Designing a nanobody against the McjB C-terminal domain

The starting design is a nanobody (VHH) that rests its CDR3 loop on the target, with support from CDR2. The target is a microcin J25-processing protein McjB C-terminal domain-containing protein from Gammaproteobacteria. Nothing here is measured: all structures and effects on binding come from computational prediction.

Target sequence: MKDSIIVDIRKVRTALESFDKSDFHYKTCFYKCLDGFPSGCCGDTSNLLGLFLKTAYGKDSLYVSGKGLGNNREKSHAWLLYDDYIIDITADQFNSIGYNLDKVIVSKSSDFHESFSRIDRHEINYDSLCKTPIAGVLHKVNERIRSRRL

Starting nanobody: QVQLVESVGGLVQPGDSLRLSCAASGPTFDNYNVAWFRQVPGKEREFVSHIYTNGRAKYADSVEGRFTISRDSAKRTVYLQMNTLAPEDTAAYYCAARLPLGTRDFSPEKFASWGQGTLVTVSS

Predicted starting complex, target first:
């Protein structure tokens, strides 16, 4: 993977951290999350990042959902598969329960992501995404990246 | 949170085999990756072997083909079968555990829980 793509992924994560939750559309998990980004935001963040990569680089991502992590296999998570890379910018929400995960994960091999007992992969419908509040959040993210020299 | 206890090691002759076990207590053993490290006095802890929650194993080059790591979820135990032992295998052996990382990094500082260690001596 090109270093410039990794740098852009880090900028998206940094931009998301820079907002107050009240800055986000009320229908998104970014607004609704109790403890602030990244907690509870894995699905919407994955869709947003997939849309970002599509618009910036023209390549599709797979939306990946994992289930069956943790005590009694109750926890779930979402991330992307892009050019055979696992991309996850919300995994560190699990650090509150003892994990030691980076804010931005870009890797072909990840023990954490292989720890979910059920994994489903889905194609992203970009036309549908563009009609949701996620598109508006992406505009805010892109503006923040430009304005703060991220 | 997970507590680890190694089996008693031993004194063996070159070419002998020895099996170490690492018994785990505490909740969620099935969620932990477990590794073996070894340390010779005056040197840093050296990675030996690692077993994932799904049973896959990794080995240091120096032990490949001679050592086998396995786990038994029912007994909450990880085993290290050490075959064809040589004097250079003499060390204190430690088991360590962690929740899975987002990358593969077998550095000792990436492990949260450690056993007390057990001495294995291979005489000449």
């Amino acid at each position: 993977m090109k270093d410039s793509i990794i740098v852009d992924i880090r900028k998206v994560r940094t931009a998301l951290e820079s907002f107050d939750k009240s800055d986000f559309h009320y229908k998104t998990c970014f607004y609704k999350c109790l403890d602030g980004f990244p907690s509870g935001c894995c699905g919407d963040t994955s869709n947003l990042l997939g849309l970002f990569l599509k618009t910036a680089y023209g390549k599709d991502s797979l939306y990946v959902s994992g289930k069956g992590l943790g005590n009694n296999r109750e926890k779930s998570h979402a991330w992307l598969l892009y050019d055979d890379y696992i991309i996850d910018i919300t995994a560190d929400q699990f650090n509150s329960i003892g994990y030691n995960l980076d804010k931005v994960i870009v890797s072909k091999s990840s023990d954490f992501h292989e720890s979910f007992s059920r994994i489903d992969r889905h194609e992203i419908n970009y036309d549908s995404l563009c009609k949701t509040p996620i598109a508006g959040v992406l505009h805010k993210v892109n503006e923040r990246i430009r304005s703060r020299r991220l | 949170q997970v507590q680890l206890v190694e089996s008693v090691g031993g004194l063996v002759q070159p070419g002998d085999s020895l099996r170490l076990s690492c018994a785990a207590s505490g909740p969620t053993f099935d969620n932990y990756n477990v590794a073996w490290f070894r340390q010779v006095p005056g040197k840093e802890r050296e990675f030996v072997s690692h077993i994932y929650t799904n049973g896959r194993a990794k080995y240091a080059d120096s032990v490949e083909g001679r050592f086998t790591i396995s786990r038994d979820s029912a007994k909450r135990t990880v085993y290290l079968q050490m075959n064809t032992l040589a004097p250079e295998d003499t060390a204190a052996y430690y088991c360590a555990a962690r929740l899975p990382l987002g990358t593969r990094d077998f550095s000792p500082e990436k492990f949260a829980s450690w056993g007390q260690g057990t001495l294995v001596t291979v005489s000449s």

Numbering is sequential along each chain, not by an antibody scheme. In CDR3, Leu99 and Pro100 lie against target Tyr99, the backbone of Leu101 and Gly102 hydrogen-bonds to the target's Ser110 to Phe112 stretch, and Arg104 forms salt bridges with target Asp111 and Glu114. In CDR2, Tyr52 touches target Asp111 and Arg56 pairs with target Glu114. Each variant mutates the reference, meaning the best nanobody so far, and is compared with it.

1. Leu99 in CDR3 packs against target Gly98 and Tyr99. How would p.Leu99Glu change the predicted interaction? Result: It would weaken it greatly, and the reference stands. The model cannot place this variant with confidence. A carboxylate is probably a poor substitute for a hydrocarbon side chain against an aromatic ring and a glycine.

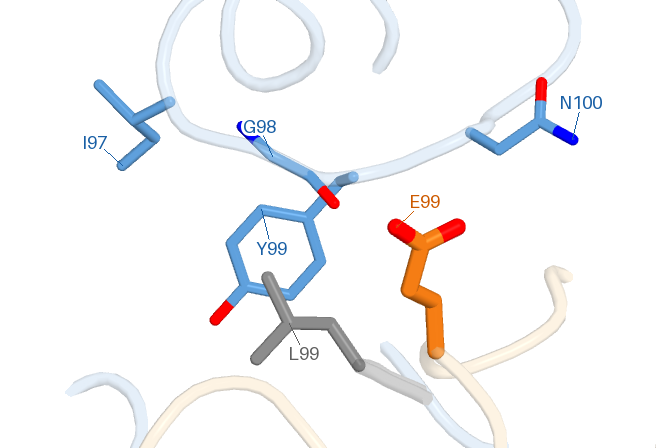
The p.Leu99Glu site near target Gly98 and Tyr99, with the old side chain gray, the new one orange and target residues blue. Only one of the repeated predictions is pictured each time, with dashes for its possible hydrogen bonds; the text counts only contacts that most of the models share.

2. Asn33 in CDR1 only grazes target Asp111. Should p.Asn33Pro be considered a gain-of-binding variant? Result: No, it is predicted to lose binding and is dropped. No reliable pose emerges. So light a contact hardly explains the loss, but proline restricts the backbone and removes its NH, which may distort the base of the loop.

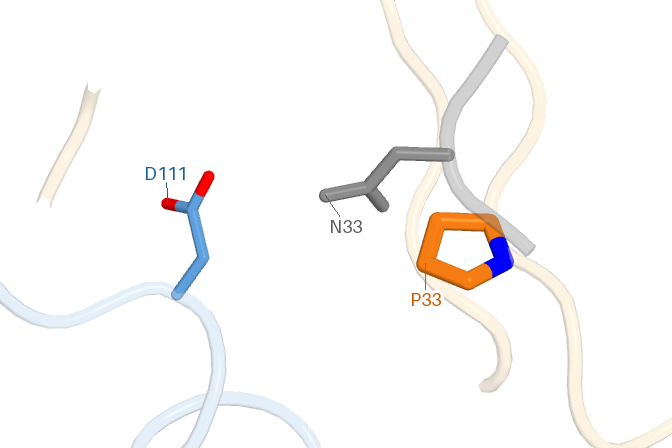
The p.Asn33Pro site with target Asp111.

3. Asn31 in CDR1 brushes target Gly70 and Asn71, while the backbone of Gly102 in CDR3 bonds to target Ser110. Does p.Asn31Leu/p.Gly102His retain less affinity than the reference? Result: Yes, far less by prediction, so it is discarded. Its placement is uncertain. Histidine may crowd a turn that suits glycine, though the loss of polar Asn31 could matter too.

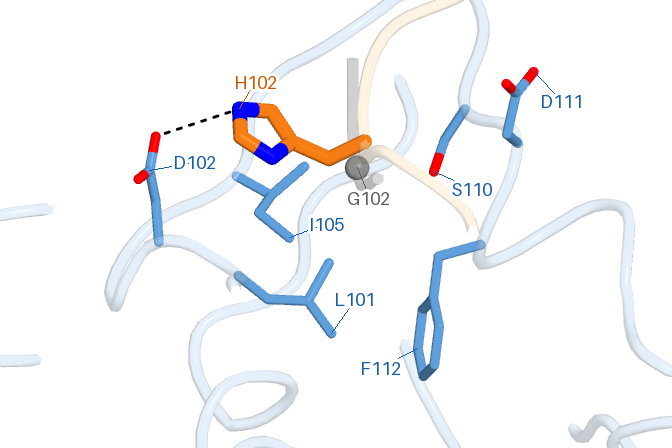
The p.Gly102His site amid target Leu101, Ile105, Ser110 and Phe112.

4. Leu101 in CDR3 pairs its backbone with those of target Asp111 and Phe112, next to Gly102's bond to target Ser110. Does p.Leu101Asp/p.Gly102Ser make the binder stickier? Result: No, it is modelled as less sticky and is not kept. The docking is again unreliable. Either a charge near hydrophobic target residues or a side chain replacing glycine could unsettle the loop.

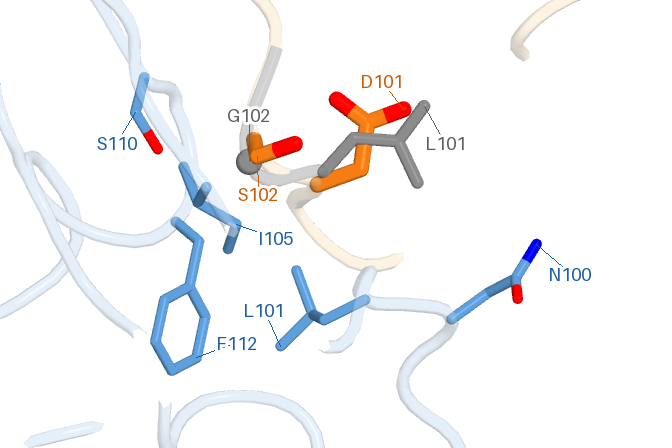
The p.Leu101Asp/p.Gly102Ser sites near target Leu101, Ile105, Ser110 and Phe112.

5. Tyr52 in CDR2 leans on target Asp111. What happens to binding when the binder carries p.Tyr52Gln? Result: Predicted binding improves greatly, and this variant becomes the reference. Gln52 keeps the packing and adds a hydrogen bond to target Glu114. Its flexible amide can donate to a carboxylate, and engaging both acidic residues probably accounts for the gain.

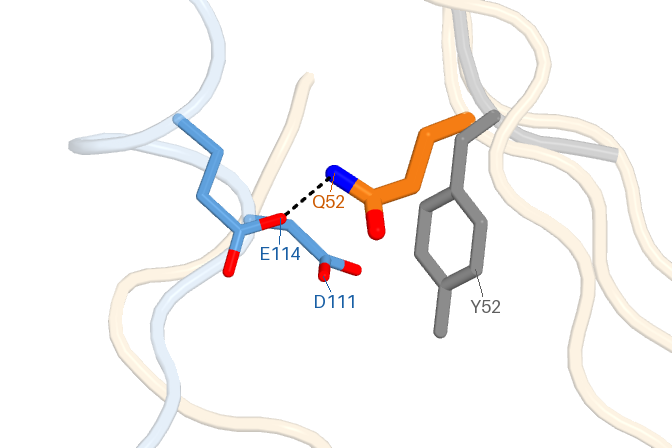
The p.Tyr52Gln site with target Asp111 and Glu114.

6. Leu99 covers target Gly98 and Tyr99. How would p.Leu99Ile change the interaction? Result: It is predicted to weaken it, so leucine stays. Ile99 touches target Tyr99 but not Gly98, and Gln52 stops packing on target Asp111, although binder Arg98 gains a salt bridge there. Isoleucine branches closer to the backbone, which suggests that shape matters as well as hydrophobicity.

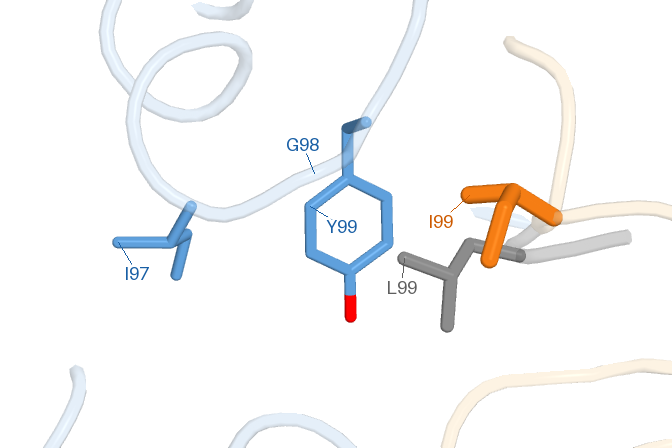
The p.Leu99Ile site with target Ile97, Gly98 and Tyr99.

7. Thr103 in CDR3 skims target Ser107 and Ser109 through Asp111. Should p.Thr103Ser be considered a gain-of-binding variant? Result: No, predicted binding is neutral, and the reference is unchanged. Ser103 makes similar faint contacts, minus the one with target Ser107. The threonine methyl group apparently contributes little.

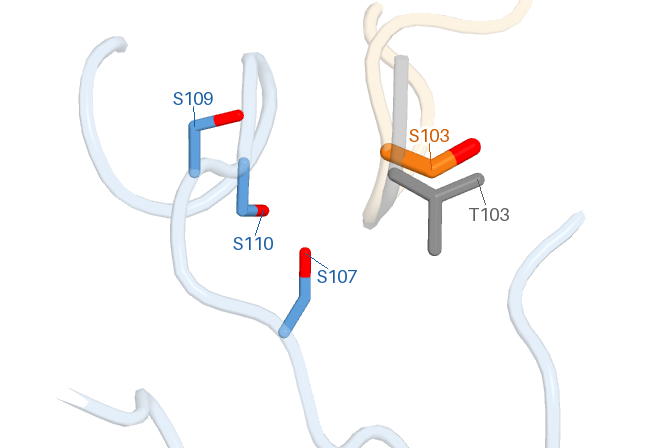
The p.Thr103Ser site with target Ser107, Ser109 and Ser110.

8. Leu99 sits on target Gly98 and Tyr99, and Pro100 nestles against target Tyr99, Asp111 and Phe112. Does p.Leu99Tyr/p.Pro100Asn retain less affinity than the reference? Result: Yes, much less is expected, and it is set aside. The model settles on no trustworthy pose. Tyrosine may be too bulky, and asparagine lacks proline's rigid nonpolar ring, but their effects cannot be separated.

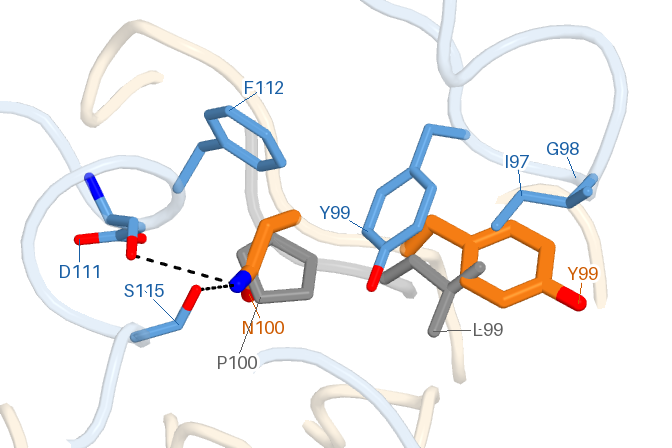
The p.Leu99Tyr/p.Pro100Asn sites near target Gly98, Tyr99, Asp111 and Phe112.

9. Arg104 in CDR3 packs on and hydrogen-bonds to target Ser109, and forms salt bridges with target Asp111 and Glu114. Does p.Arg104Ser make the binder stickier? Result: Yes, it is predicted to be stickier and becomes the reference. Ser104 keeps the contacts with target Ser109, adds backbone pairing there and hydrogen-bonds to target Asp111. That aspartate also gains salt bridges from binder Lys58 and Arg98 and a backbone bond from Thr103. A small side chain may let the loop settle closer while other residues supply the charge.

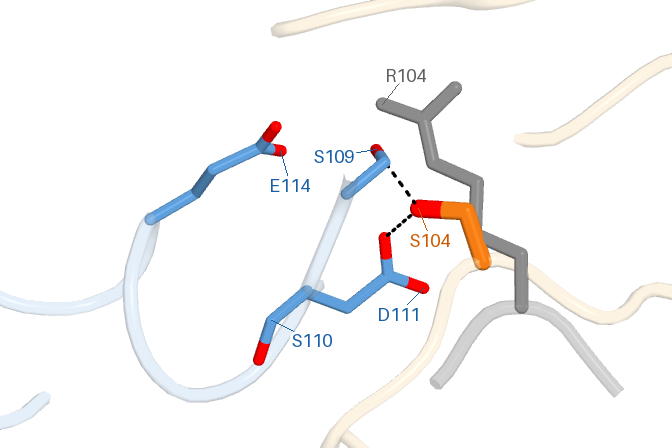
The p.Arg104Ser site with target Ser109, Asp111 and Glu114.

10. Gln52 packs on target Asp111 and bonds to target Glu114, while its CDR2 neighbor Thr53 has no lasting contact. What happens to binding with p.Gln52Tyr/p.Thr53Ser? Result: Binding probably improves in the model, and both mutations enter the reference. Tyr52 hydrogen-bonds to target Asp111 and packs on both acids, while Ser53 grazes target Gly70, Asn71 and Ser115. Binder Asn31 gains bonds to target Ile97 and Tyr99, though the Lys58 bridge and the bonds from Gly102 to target Ser110 and from Ser104 to target Ser109 lapse. Tyrosine may fit better than it first did because Arg104 is gone, but Ser53 could also be responsible.

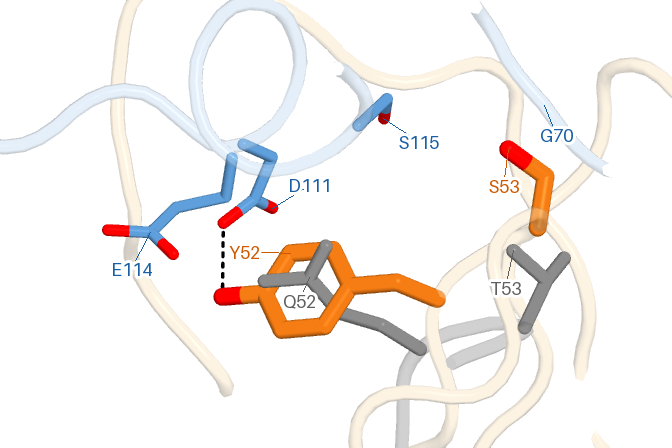
The p.Gln52Tyr/p.Thr53Ser sites with target Gly70, Asp111, Glu114 and Ser115.

11. Phe106 in CDR3 lies just within reach of target Asp111. How would p.Phe106Leu change the interaction? Result: The prediction is that it likely would not change it, so the reference remains. Leu106 has no persistent contact, suggesting a peripheral position. Binder Ser104 picks up hydrogen bonds to target Ser109 through Asp111, with no evident benefit.

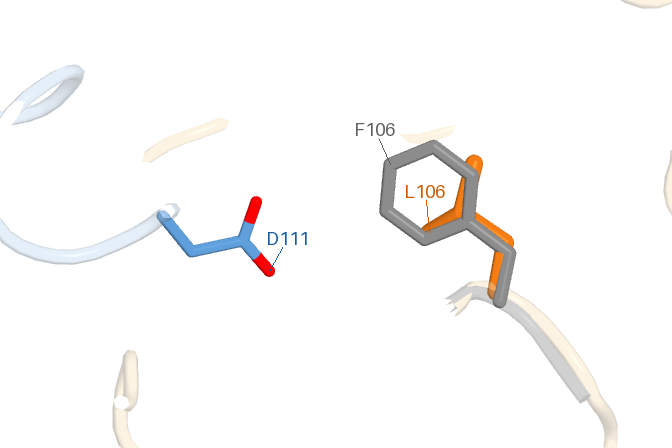
The p.Phe106Leu site with target Asp111.

12. The Gly102 backbone now bonds to target Ser107, and Ser104 holds target Ser109 and Asp111. Should p.Gly102Gln/p.Ser104Asp be considered a gain-of-binding variant? Result: No, it suffers a large predicted loss and is dropped. The pose shifts: Gln102 reaches target Leu101, Asp102 and Ile105, Asp104 disengages, and binder Asn31 leaves target Ile97 and Tyr99. Repulsion between Asp104 and target Asp111 is plausible, as is displacement by the larger residue at 102.

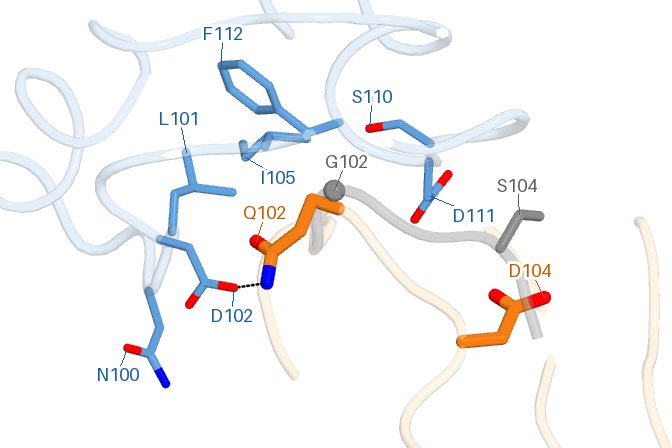
The p.Gly102Gln/p.Ser104Asp sites near target Leu101, Asp102, Ile105 and Asp111.

13. Asp30 in CDR1 hydrogen-bonds to target Asn71, and Tyr52 spans target Asp111 and Glu114. Does p.Asp30Asn/p.Tyr52Ser retain less affinity than the reference? Result: Yes, its computed affinity is lower, and it is not adopted. Neither new residue keeps steady contact, and binder Asn31 moves from target Ile97 and Tyr99 to Gly70 and Asn71. Serine is probably too short to reach the acids, though the CDR1 mutation may share the cost.

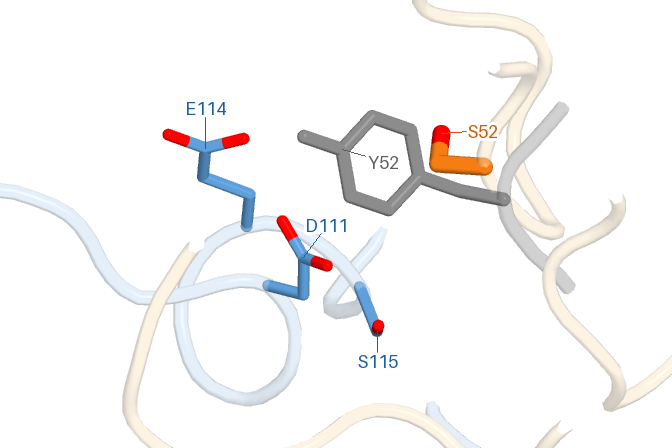
The p.Tyr52Ser site with target Asp111, Glu114 and Ser115.

14. Asn33 lightly touches target Asp111 and Ser115, and Leu99 rests on target Tyr99. Does p.Asn33Tyr/p.Leu99Met make the binder stickier? Result: No, it is predicted to be far less sticky, and the reference holds. Tyr33 packs on target Asp111 and Met99 still meets target Tyr99, but binder Asn31 and Asn54 lose their bonds to target Ile97 and Ser115, respectively, as other bonds form. Either longer side chain might nudge the loops out of position.

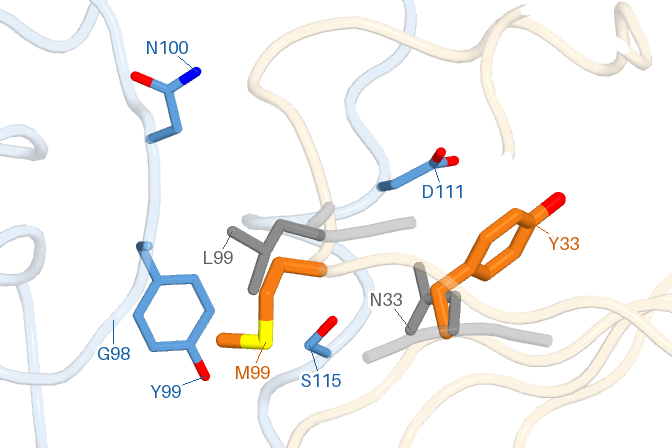
The p.Asn33Tyr/p.Leu99Met sites near target Tyr99, Asp111 and Ser115.

15. Arg56 in CDR2 forms a salt bridge with target Glu114 and bonds to the target backbone at Glu114 and Phe116. Leu101 bonds through its backbone to target Ser110, Asp111 and Phe112. What happens to binding with p.Arg56Gln/p.Leu101Ile? Result: Predicted binding deteriorates sharply, so neither is kept. Gln56 loses its hold, Ile101 keeps the backbone pairing but not the bond to target Ser110, and binder Asn31 leaves target Ile97 and Tyr99. Losing the positive charge is a likely cause, although it is not tested alone.

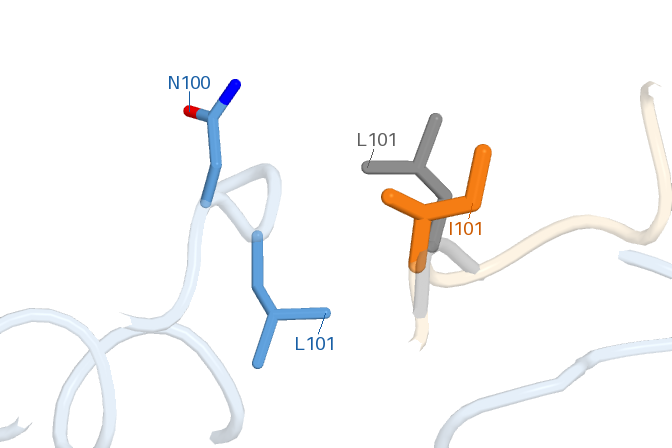
The p.Leu101Ile site with target Asn100 and Leu101.

16. Leu99 packs against the ring of target Tyr99. How would p.Leu99Val change the interaction? Result: It would weaken it greatly, according to the model, and leucine remains. Val99 still touches the tyrosine, and binder Gly102 and Ser104 even gain hydrogen bonds, so the contacts do not explain the loss. Like isoleucine, valine branches near the backbone and may fit less snugly.

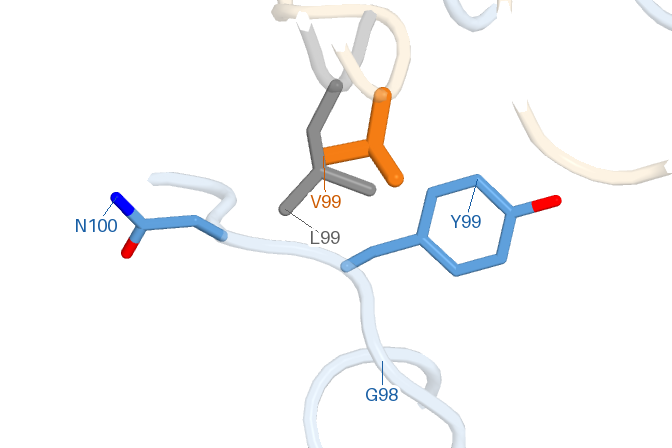
The p.Leu99Val site with target Gly98, Tyr99 and Asn100.

17. Arg56 pairs with target Glu114 and the nearby backbone, and Arg98 in CDR3 pairs with target Asp111. Should p.Arg56Lys/p.Arg98Lys be considered a gain-of-binding variant? Result: Yes, it is predicted to gain binding and becomes the reference. Both salt bridges survive, and Lys56 keeps the backbone bond to target Glu114 but not to Phe116. Lysine's smaller charged tip may fit more easily, though the contacts do not reveal why, or which mutation helps.

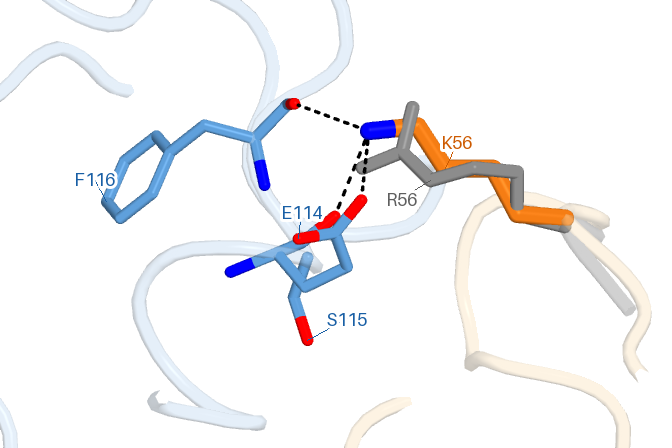
The p.Arg56Lys site with target Glu114, Ser115 and Phe116.

Variant 17 is the best design overall, with a confidently modelled interface and far better predicted binding than the start. It carries p.Thr53Ser/p.Arg56Lys/p.Arg98Lys/p.Arg104Ser, with position 52 back to tyrosine.

Final nanobody: QVQLVESVGGLVQPGDSLRLSCAASGPTFDNYNVAWFRQVPGKEREFVSHIYSNGKAKYADSVEGRFTISRDSAKRTVYLQMNTLAPEDTAAYYCAAKLPLGTSDFSPEKFASWGQGTLVTVSS

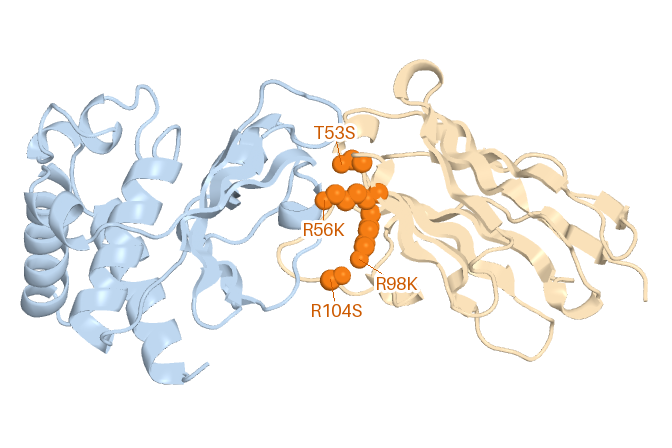
The final complex, with the target pale blue, the binder pale orange and side chains that differ from the start as orange spheres.

The predictions favor a binder that meets the target's acidic pair with well-placed positive charges: Lys98 for target Asp111 and Lys56 for target Glu114. Between the acids, binder position 52 suits a side chain with reach and a hydrogen-bond donor, tyrosine or glutamine depending on its surroundings. Position 104 does better as a small serine than as arginine, despite the salt bridges it gives up.

Around target Tyr99, the predictions favor Leu99 and Pro100 for nonpolar packing, with Asn31 hydrogen-bonding alongside. Binder residues 101 to 104 grip target Ser107 and Ser109 through Phe112 largely by backbone bonds, so Leu101 and Gly102 are best preserved. Binder Asn54 adds polar contacts at target Glu114 and Ser115, and framework Ser73 at target Asn71. Positions 103 and 106 tolerate the conservative changes tried.

The predictions argue against glutamate, isoleucine or valine at binder position 99, and proline at 33. Replacing Gly102, putting acids at 101 or 104, shrinking 52 to serine and neutralizing 56 also look unfavorable, though each is seen only alongside another mutation.